The target is the bacterial sulfur carrier protein ThiS: MRIFVNGKEQTFAKGITVSGLLELLNIKLHGIAVELNLEIVPKSRYAETVLRDSDKIEIVQMVGGG

The starting design is an antibody Fv: VH: QVQLQESGPGLVKPSQTLSLTCSFSGFSLSTTGVGVGWIRQPSGKGLEWLAHINSYDIKFYNPSLKSRLTISKDTSKNQVSLKITSVTAADTAVYFCARFVFNLYAFDSWGQGTLVTVSS VL: DIQMTQSTSSLSASVGDRVTITCRASQSINGELNWYQQKPGKAVKLLIYWADSLASGVPSRFSGSGSGTDYTLTISSLQQEDFATYFCQQSDDDSLTFGQGTKLEIK

Predicted starting complex, target first:
């Protein structure tokens, strides 16, 4: 399954979730935002949001206090 | 209820390989989002992270020790092992295993620790 | 590696005191900081993650704050069971470095 991560094509197993992708890439959850196909994915939905072939995911570090 | 327990040799001679086993219950490494790691504490000193391994079998090592460390898991046995090669007196410490939680990027449950002494 | 400095190795206080323990990173760590409590004969306990988030089951008298390089753990009213050693640990990079620890002792 091919996914575009921050504009780069990468291959992952079918059925991977947003949370699974972040763990595979070791992208820490603190201070990030995730956009899937131009829509924000809230952190509470990372584990249930299944990625599909040719999905476009943008992972952005948010600057500022926590 | 999450529990972890370290098992080790107690005494190891210099230049030998130190082997440690973490046996755990209350979670599984077949579940994504958790891992198991190793932290050590020399007597009267602070904590030093050594390594951790996640459910995808991705391994993370302390860069200053990476050449001497090997971490592995046996998911079916709920065990994680650590090997440290070419030990010296500087490796004498209490060794802890702990559950790593990816969402927190922290060790949220720790074993009691096991003392390993490197001596002739 | 990111070095973590706890400038105070030992701190004396009385029950009921407000106690602050400090931790400094050698570079900005963007709030990627955890606090742990260690007591003899007990398992190490996670207190705070992400600089200011209270871990499950931790009493509300514990709080964390800080940003950039400077972080603090505060105990608002010290209890007898809070006498322990406290470690900060950064999680900003893959080296996961701990501070040297601050031992909180009874005065």
């Amino acid at each position: 399954m091919r996914i575009f991560v921050n504009g780069k094509e990468q291959t992952f197993a079918k059925g991977i979730t947003v949370s699974g992708l972040l763990e595979l890439l070791n992208i820490k959850l603190h201070g990030i935002a995730v956009e899937l196909n131009l829509e924000i994915v809230p952190k509470s939905r990372y584990a249930e949001t299944v990625l599909r072939d040719s999905d476009k995911i943008e992972i952005v570090q948010m600057v500022g206090g926590g | 209820q999450v529990q972890l327990q370290e098992s080790g040799p107690g005494l190891v001679k210099p230049s030998q390989t130190l082997s440690l086993t973490c046996s755990f219950s209350g979670f599984s490494l077949s579940t994504t989002g958790v891992g198991v790691g190793w932290i050590r504490q020399p007597s009267g000193k602070g904590l030093e992270w050594l390594a951790h391994i996640n459910s995808y079998d991705i391994k993370f090592y302390n860069p200053s020790l990476k050449s001497r460390l090997t971490i592995s898991k046996d998911t079916s046995k709920n065990q994680v092992s650590l090997k440290i090669t070419s030990v010296t007196a500087a490796d004498t410490a209490v060794y802890f295993c702990a559950r790593f939680v990816f969402n927190l990027y922290a060790f949220d449950s720790w074993g009691q620790g096991t003392l390993v002494t490197v001596s002739s | 590696d990111i070095q973590m400095t706890q400038s105070t190795s030992s701190l004396s206080a009385s029950v009921g005191d407000r106690v602050t323990i400090t931790c400094r990173a050698s570079q900005s760590i963007n709030g990627e900081l955890n606090w742990y409590q260690q007591k003899p004969g007990k398992a190490v306990k996670l207190l705070i993650y992400w600089a200011d988030s209270l871990a499950s089951g931790v009493p509300s008298r514990f709080s964390g704050s800080g940003s950039g390089t400077d972080y603090t753990l505060t105990i608002s009213s010290l209890q007898q069971e809070d006498f322990a050693t406290y470690f900060c640990q950064q999680s900003d990079d893959d080296s996961l470095t701990f501070g040297q620890g601050t031992k909180l002792e009874i005065k």

The site covers a target helix, including Ser19, Gly20, Leu22, Glu23 and Leu24, and the following loop from Asn26 to His30. Binder residues carry H: for the heavy chain or L: for the light chain and are numbered sequentially along each, while target residues have no prefix.

In the starting design, H:Tyr56 and H:Ile58 lie against the helix, and the backbone of H:Gly33 hydrogen-bonds to Glu23. H:Phe102 spans helix and loop. The loop also meets H:Phe60, H:Asn103, H:Tyr105 and all three light-chain complementarity-determining regions (CDRs).

All structures and binding outcomes here are computed, and none is measured. Each variant is built on and compared with the baseline, the best design up to that point.

## Variant 1

With H:Phe60→Gln and H:Asn103→Val, the design is predicted to bind worse. In the baseline, H:Phe60 in CDR-H2 rests against Asn26, and H:Asn103 in CDR-H3 against Leu29. One edit trades a ring for a flexible amide, and the other an amide for a branched hydrocarbon. The variant has no reliable modelled complex, and the effects cannot be separated.

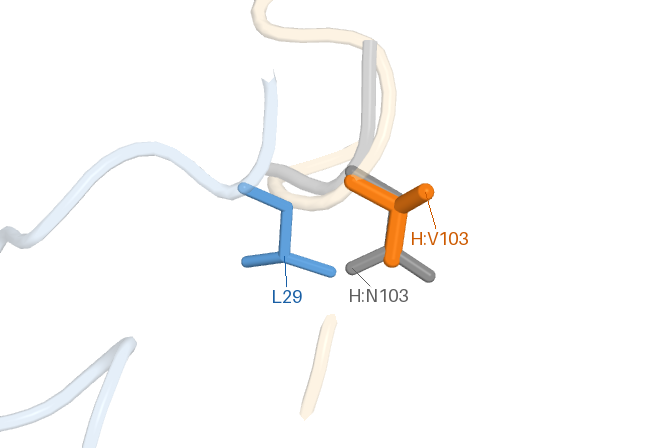
H:Asn103→Val is shown beside Leu29, with the old side chain gray, the new one orange and the target blue, as in all close-ups. Only one of the repeated predictions is pictured each time, with dashes for its possible hydrogen bonds; the text counts only contacts that most of the models share.

## Variant 2

Combining H:Tyr56→Asn with L:Glu32→Asp gives worse predicted binding. H:Tyr56 in CDR-H2 covers Glu23 and Leu24, while L:Glu32 in CDR-L1 lies against His30 and hydrogen-bonds to it. Both replacements are shorter and might fall short of those partners, but the new binding geometry is uncertain, and this pair alone implicates neither edit individually.

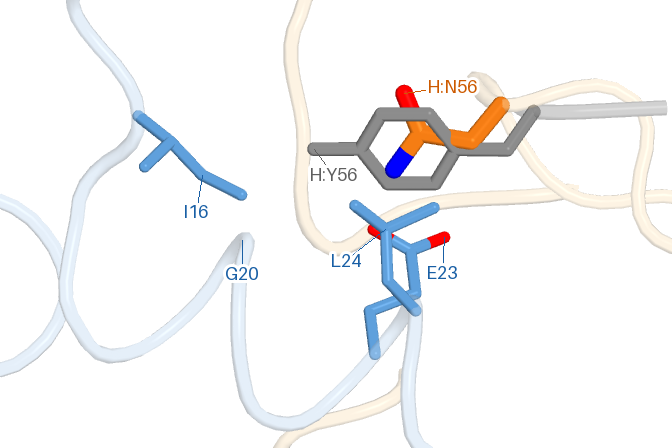
H:Tyr56→Asn is shown with Ile16, Gly20, Glu23 and Leu24.

## Variant 3

The H:Asn54→Ser variant is predicted to bind worse. The asparagine, in CDR-H2, only grazes Glu23, and the serine cannot be placed with confidence. So light a contact does not explain the loss, although the amide may help to shape its own loop.

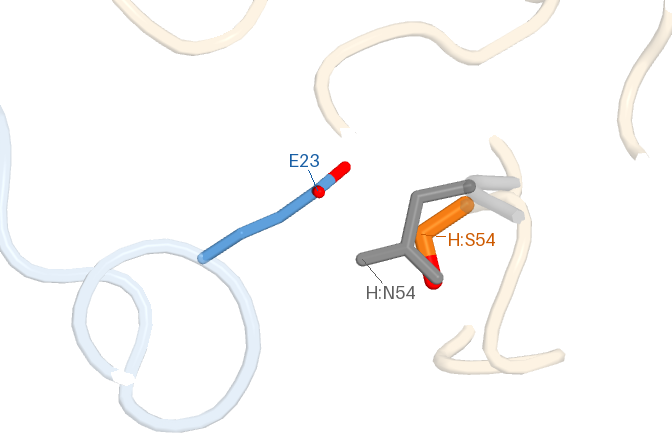
H:Asn54→Ser is shown near Glu23, with the variant superimposed on the baseline pose.

## Variant 4

Together, H:Phe102→Lys and L:Asp94→Tyr worsen predicted binding. The CDR-H3 phenylalanine contacts Leu22, Glu23, Asn26, Ile27 and Leu29, and the CDR-L3 aspartate hydrogen-bonds to Asn26. A charged lysine plausibly suits that largely hydrophobic patch poorly, and tyrosine may be too large to replace the aspartate. No dependable pose emerges, and either edit could be responsible.

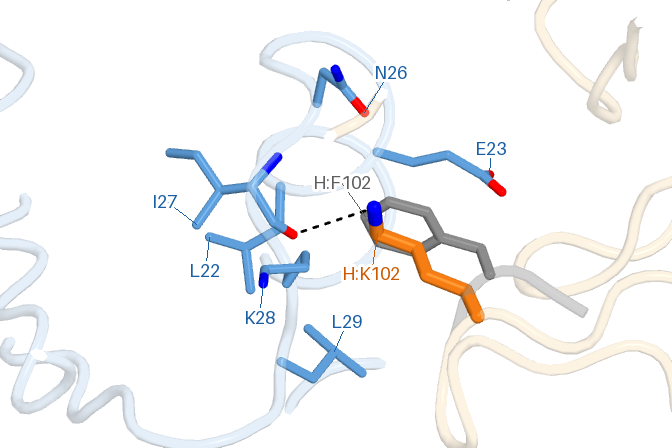
H:Phe102→Lys is shown with Leu22, Glu23 and the loop from Asn26 to Leu29.

## Variant 5

A design carrying H:Phe60→Thr and L:Ser91→Ile is predicted to bind about as well as the baseline, which stays in place. Threonine gives up the ring's contact with Asn26. In CDR-L3, where serine only brushes Lys28, isoleucine hydrogen-bonds to it through the backbone. L:Glu32 also exchanges its hydrogen bond to His30 for a salt bridge with Lys28, so gains and losses may cancel.

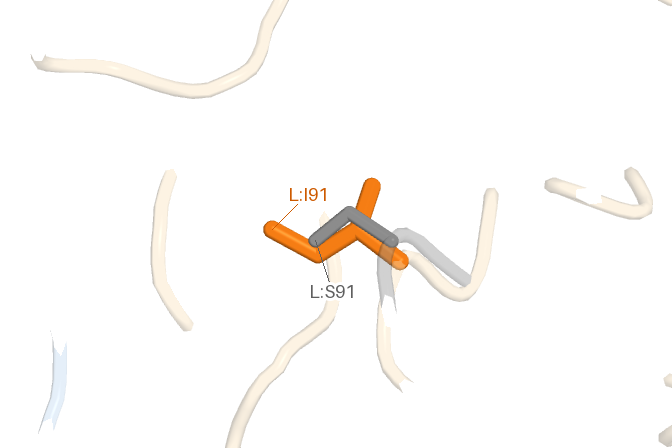
L:Ser91→Ile is shown with no target residue near enough to draw.

## Variant 6

With L:Glu32→Asp alone, the design is predicted to bind better and becomes the baseline. Aspartate keeps the hydrogen bond to His30 without the packing that glutamate provides. Being one methylene shorter, it may make that bond at a smaller cost in flexibility. The result also suggests that H:Tyr56→Asn causes the loss in variant 2.

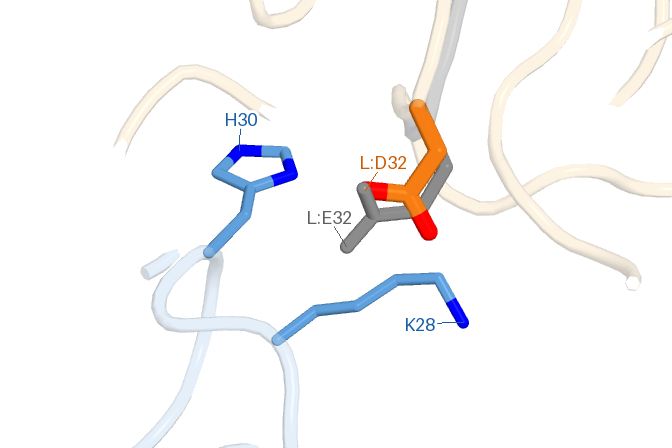
L:Glu32→Asp is shown with Lys28 and His30.

## Variant 7

H:Phe102→His leaves predicted binding essentially unchanged and is not carried forward. Histidine still lies against Leu22, Glu23 and Asn26, loses the contact with Leu29 and adds a hydrogen bond to the backbone of Ile27. A smaller, more polar ring thus appears acceptable, perhaps because the new bond offsets the lost hydrophobic contact.

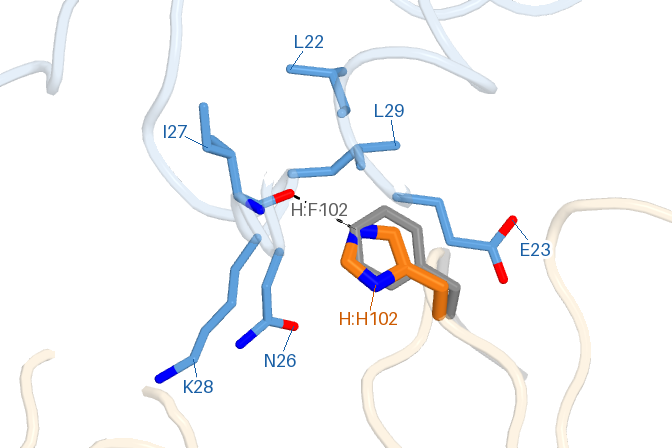
H:Phe102→His is shown among Leu22, Glu23, Asn26, Ile27, Lys28 and Leu29.

## Variant 8

The L:Gly31→Tyr variant is predicted to bind far worse. This CDR-L1 glycine makes only marginal contact with His30, but it adjoins L:Asp32, which hydrogen-bonds to that histidine. A large ring may crowd the edge of the site or disturb a backbone shape that glycine permits. The variant's placement is too uncertain to tell.

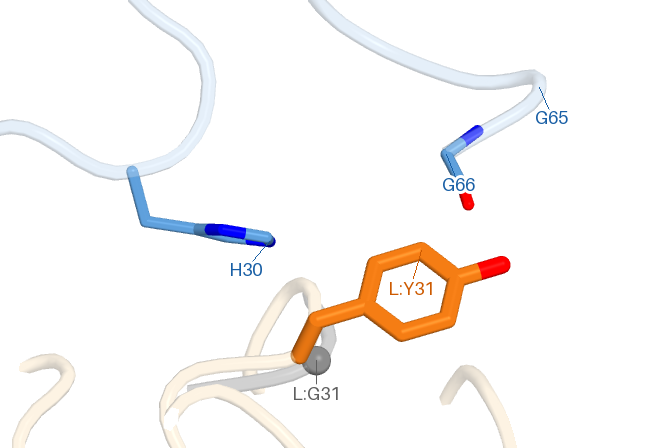
L:Gly31→Tyr is shown with His30, Gly65 and Gly66.

## Variant 9

After H:Tyr56→Glu, predicted binding is far worse. The edit removes the ring that covers Glu23 and Leu24, and no reliable complex results. Glutamate offers the leucine little nonpolar surface and would bring a negative charge close to Glu23, so lost packing and repulsion may both contribute.

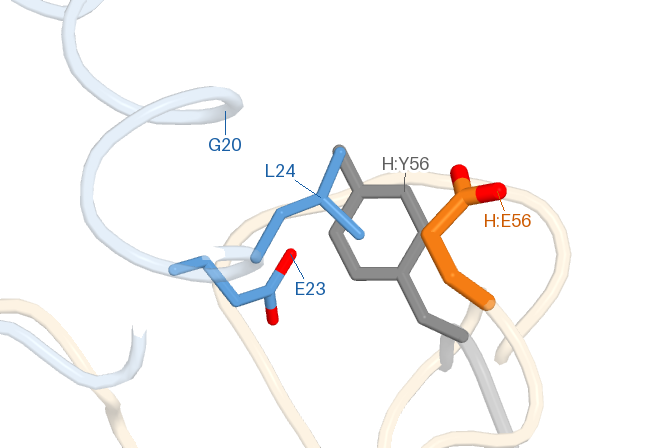
H:Tyr56→Glu is shown with Gly20, Glu23 and Leu24.

## Variant 10

H:Tyr105→Thr yields a design predicted to bind far worse. The CDR-H3 tyrosine has two roles, hydrogen-bonding to Asn26 and lying along Lys28. Threonine also has a hydroxyl, but probably lacks the reach for the first role and the flat face for the second. Its own contacts cannot be assigned with confidence.

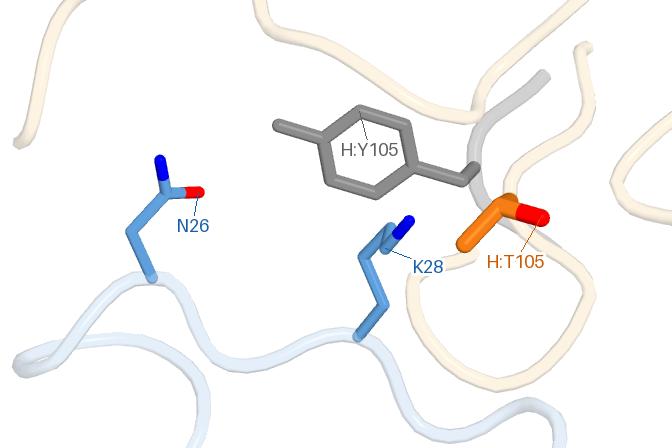
H:Tyr105→Thr is shown with Asn26 and Lys28.

## Variant 11

With H:Gly33→Arg and H:Tyr56→Asn, the design is predicted to bind far worse. The CDR-H1 glycine brings its backbone within hydrogen-bonding distance of Glu23, an approach that arginine might obstruct despite its complementary charge. The other edit again strips the ring from Glu23 and Leu24. The pose is unresolved, and the arginine's share of the loss is unknown.

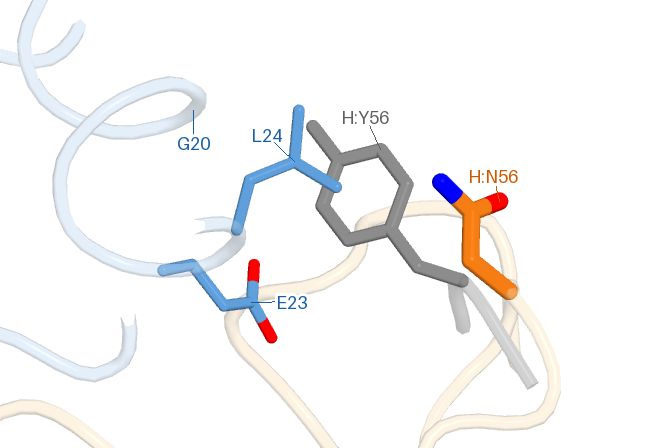
H:Tyr56→Asn is shown with Gly20, Glu23 and Leu24, with the variant overlaid on the baseline pose.

## Variant 12

The H:Val34→Met variant is predicted to bind better, and the edit joins L:Glu32→Asp in the baseline. Valine and methionine alike scarcely reach Glu23 from this CDR-H1 position, but H:Ser55 in CDR-H2 gains a hydrogen bond to that glutamate. The benefit therefore seems indirect, with the longer side chain perhaps adjusting how the two binder loops sit against the helix.

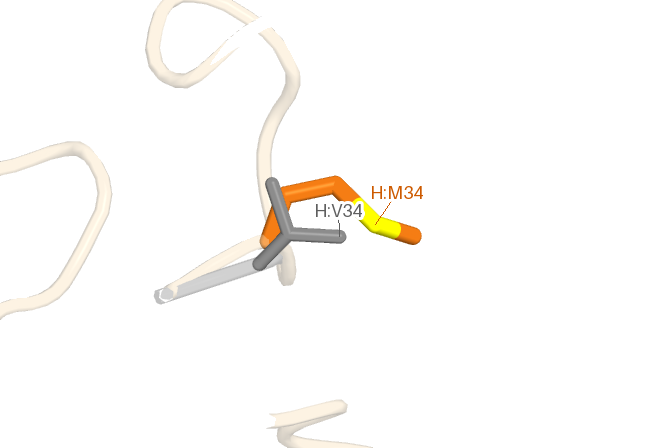
H:Val34→Met is shown without target residues, as none is close enough to draw.

## Variant 13

H:Asn54→Leu makes predicted binding far worse. In the current baseline the asparagine rests against Glu23, and so does the leucine that replaces it. The backbones of H:Ser55 and H:Tyr56 gain hydrogen bonds to Glu23, while H:Tyr56 loses its bond to the Gly20 backbone. These shifts do not readily explain so large a loss. Since small, polar serine also fares worse, the position may need both the size and the polarity of asparagine.

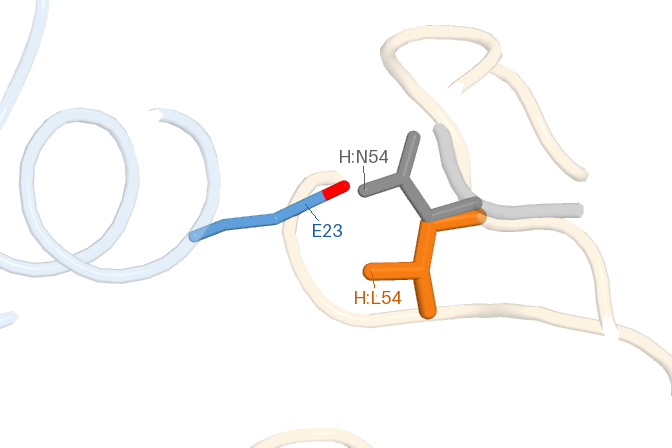
H:Asn54→Leu is shown beside Glu23.

## Variant 14

With H:Tyr105→Asp, the design is predicted to bind far worse. Aspartate forms a salt bridge with Lys28 in place of the tyrosine's packing there and its hydrogen bond to Asn26. L:Asp94 gains a hydrogen bond to Asn26, but H:Phe102 loses contact with that residue, and the L:Asp92 backbone no longer bonds to Lys28. Taken with the threonine result, this suggests that the long aromatic side chain supports neighbouring contacts in a way a charge pair cannot.

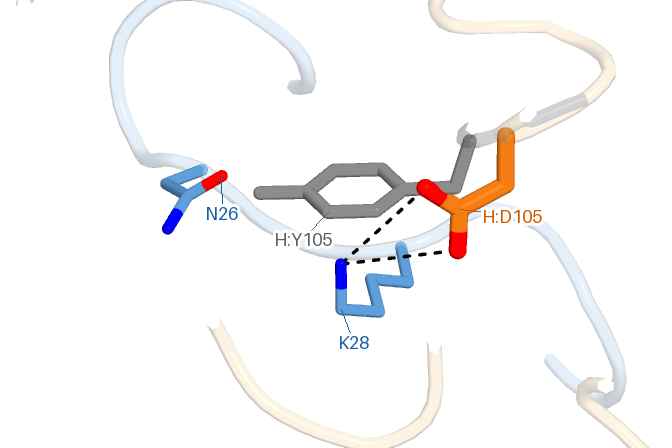
H:Tyr105→Asp is shown with Asn26 and Lys28.

## Variant 15

The H:Thr32→Asn variant is predicted to bind about the same, and the baseline stands. This CDR-H1 threonine skims Ser19, Gly20 and Glu23, and asparagine skims only the latter two. Neither polar side chain engages the helix closely, which may be why the exchange matters little.

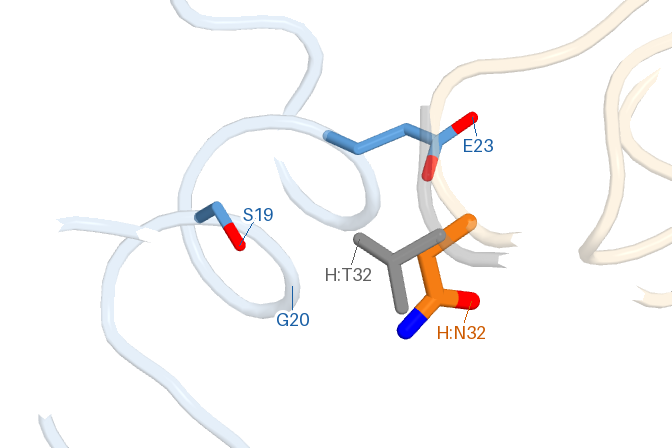
H:Thr32→Asn is shown with Ser19, Gly20 and Glu23.

## Variant 16

Pairing H:Thr32→Val with H:Asn103→Asp gives a design predicted to bind better, and both edits are kept. Valine has a methyl in place of threonine's hydroxyl and settles against Ser19 and Gly20, which threonine only skims. Aspartate retains the asparagine's contact with Leu29 while adding a negative charge. Closer packing on the helix is a plausible contributor, but neither edit is tested alone, so the gain belongs to the pair.

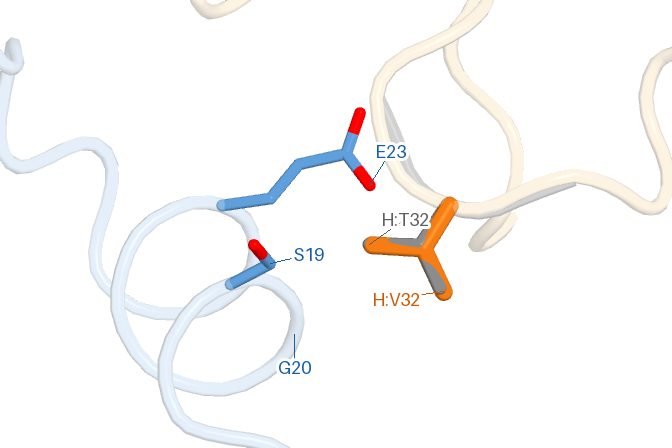
H:Thr32→Val is shown with Ser19, Gly20 and Glu23.

## Final design and target preferences

The best design overall is variant 16: VH: QVQLQESGPGLVKPSQTLSLTCSFSGFSLSTVGMGVGWIRQPSGKGLEWLAHINSYDIKFYNPSLKSRLTISKDTSKNQVSLKITSVTAADTAVYFCARFVFDLYAFDSWGQGTLVTVSS VL: DIQMTQSTSSLSASVGDRVTITCRASQSINGDLNWYQQKPGKAVKLLIYWADSLASGVPSRFSGSGSGTDYTLTISSLQQEDFATYFCQQSDDDSLTFGQGTKLEIK

It carries L:Glu32→Asp, H:Val34→Met, H:Thr32→Val and H:Asn103→Asp. It is predicted to bind far better than the starting design, and its interface is modelled with confidence.

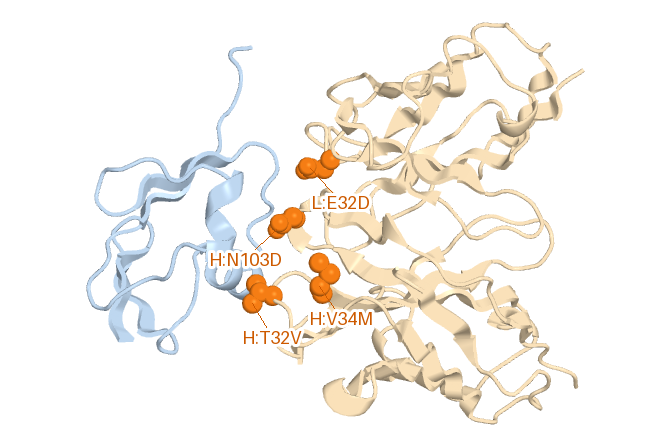
The final complex is shown with the target pale blue, the binder pale orange and the side chains that differ from the start as orange spheres.

The predictions favor a binder with aromatic side chains at the centre of this site. H:Tyr56 covers Gly20, Glu23 and Leu24 on the helix, and H:Tyr105 engages Asn26 and Lys28 in the loop. H:Phe102 occupies the patch around Leu22, Ile27 and Leu29, where histidine serves about equally well.

Around Glu23, the favored arrangement is close and polar, with the H:Gly33 backbone and H:Ser55 making hydrogen bonds and H:Asn54 alongside. H:Met34 appears to help indirectly. At His30, the shorter L:Asp32 is preferred to glutamate, and the small hydrophobic H:Val32 and acidic H:Asp103 are favored as a pair. H:Ile58 on Leu24, L:Trp50 on Leu29 and His30, and the L:Asp92 backbone on Lys28 also form part of the interface, though no variant tests them. H:Phe60, on Asn26, appears replaceable in at least one combination.

The predictions disfavor short or acidic replacements for H:Tyr56 and H:Tyr105, even when a salt bridge results, as well as serine or leucine in place of H:Asn54 and a bulky ring in place of L:Gly31. Positive charges in place of H:Gly33 or H:Phe102 are suspect, but appear only alongside other edits. Overall, they favor keeping the central rings and making modest changes around them.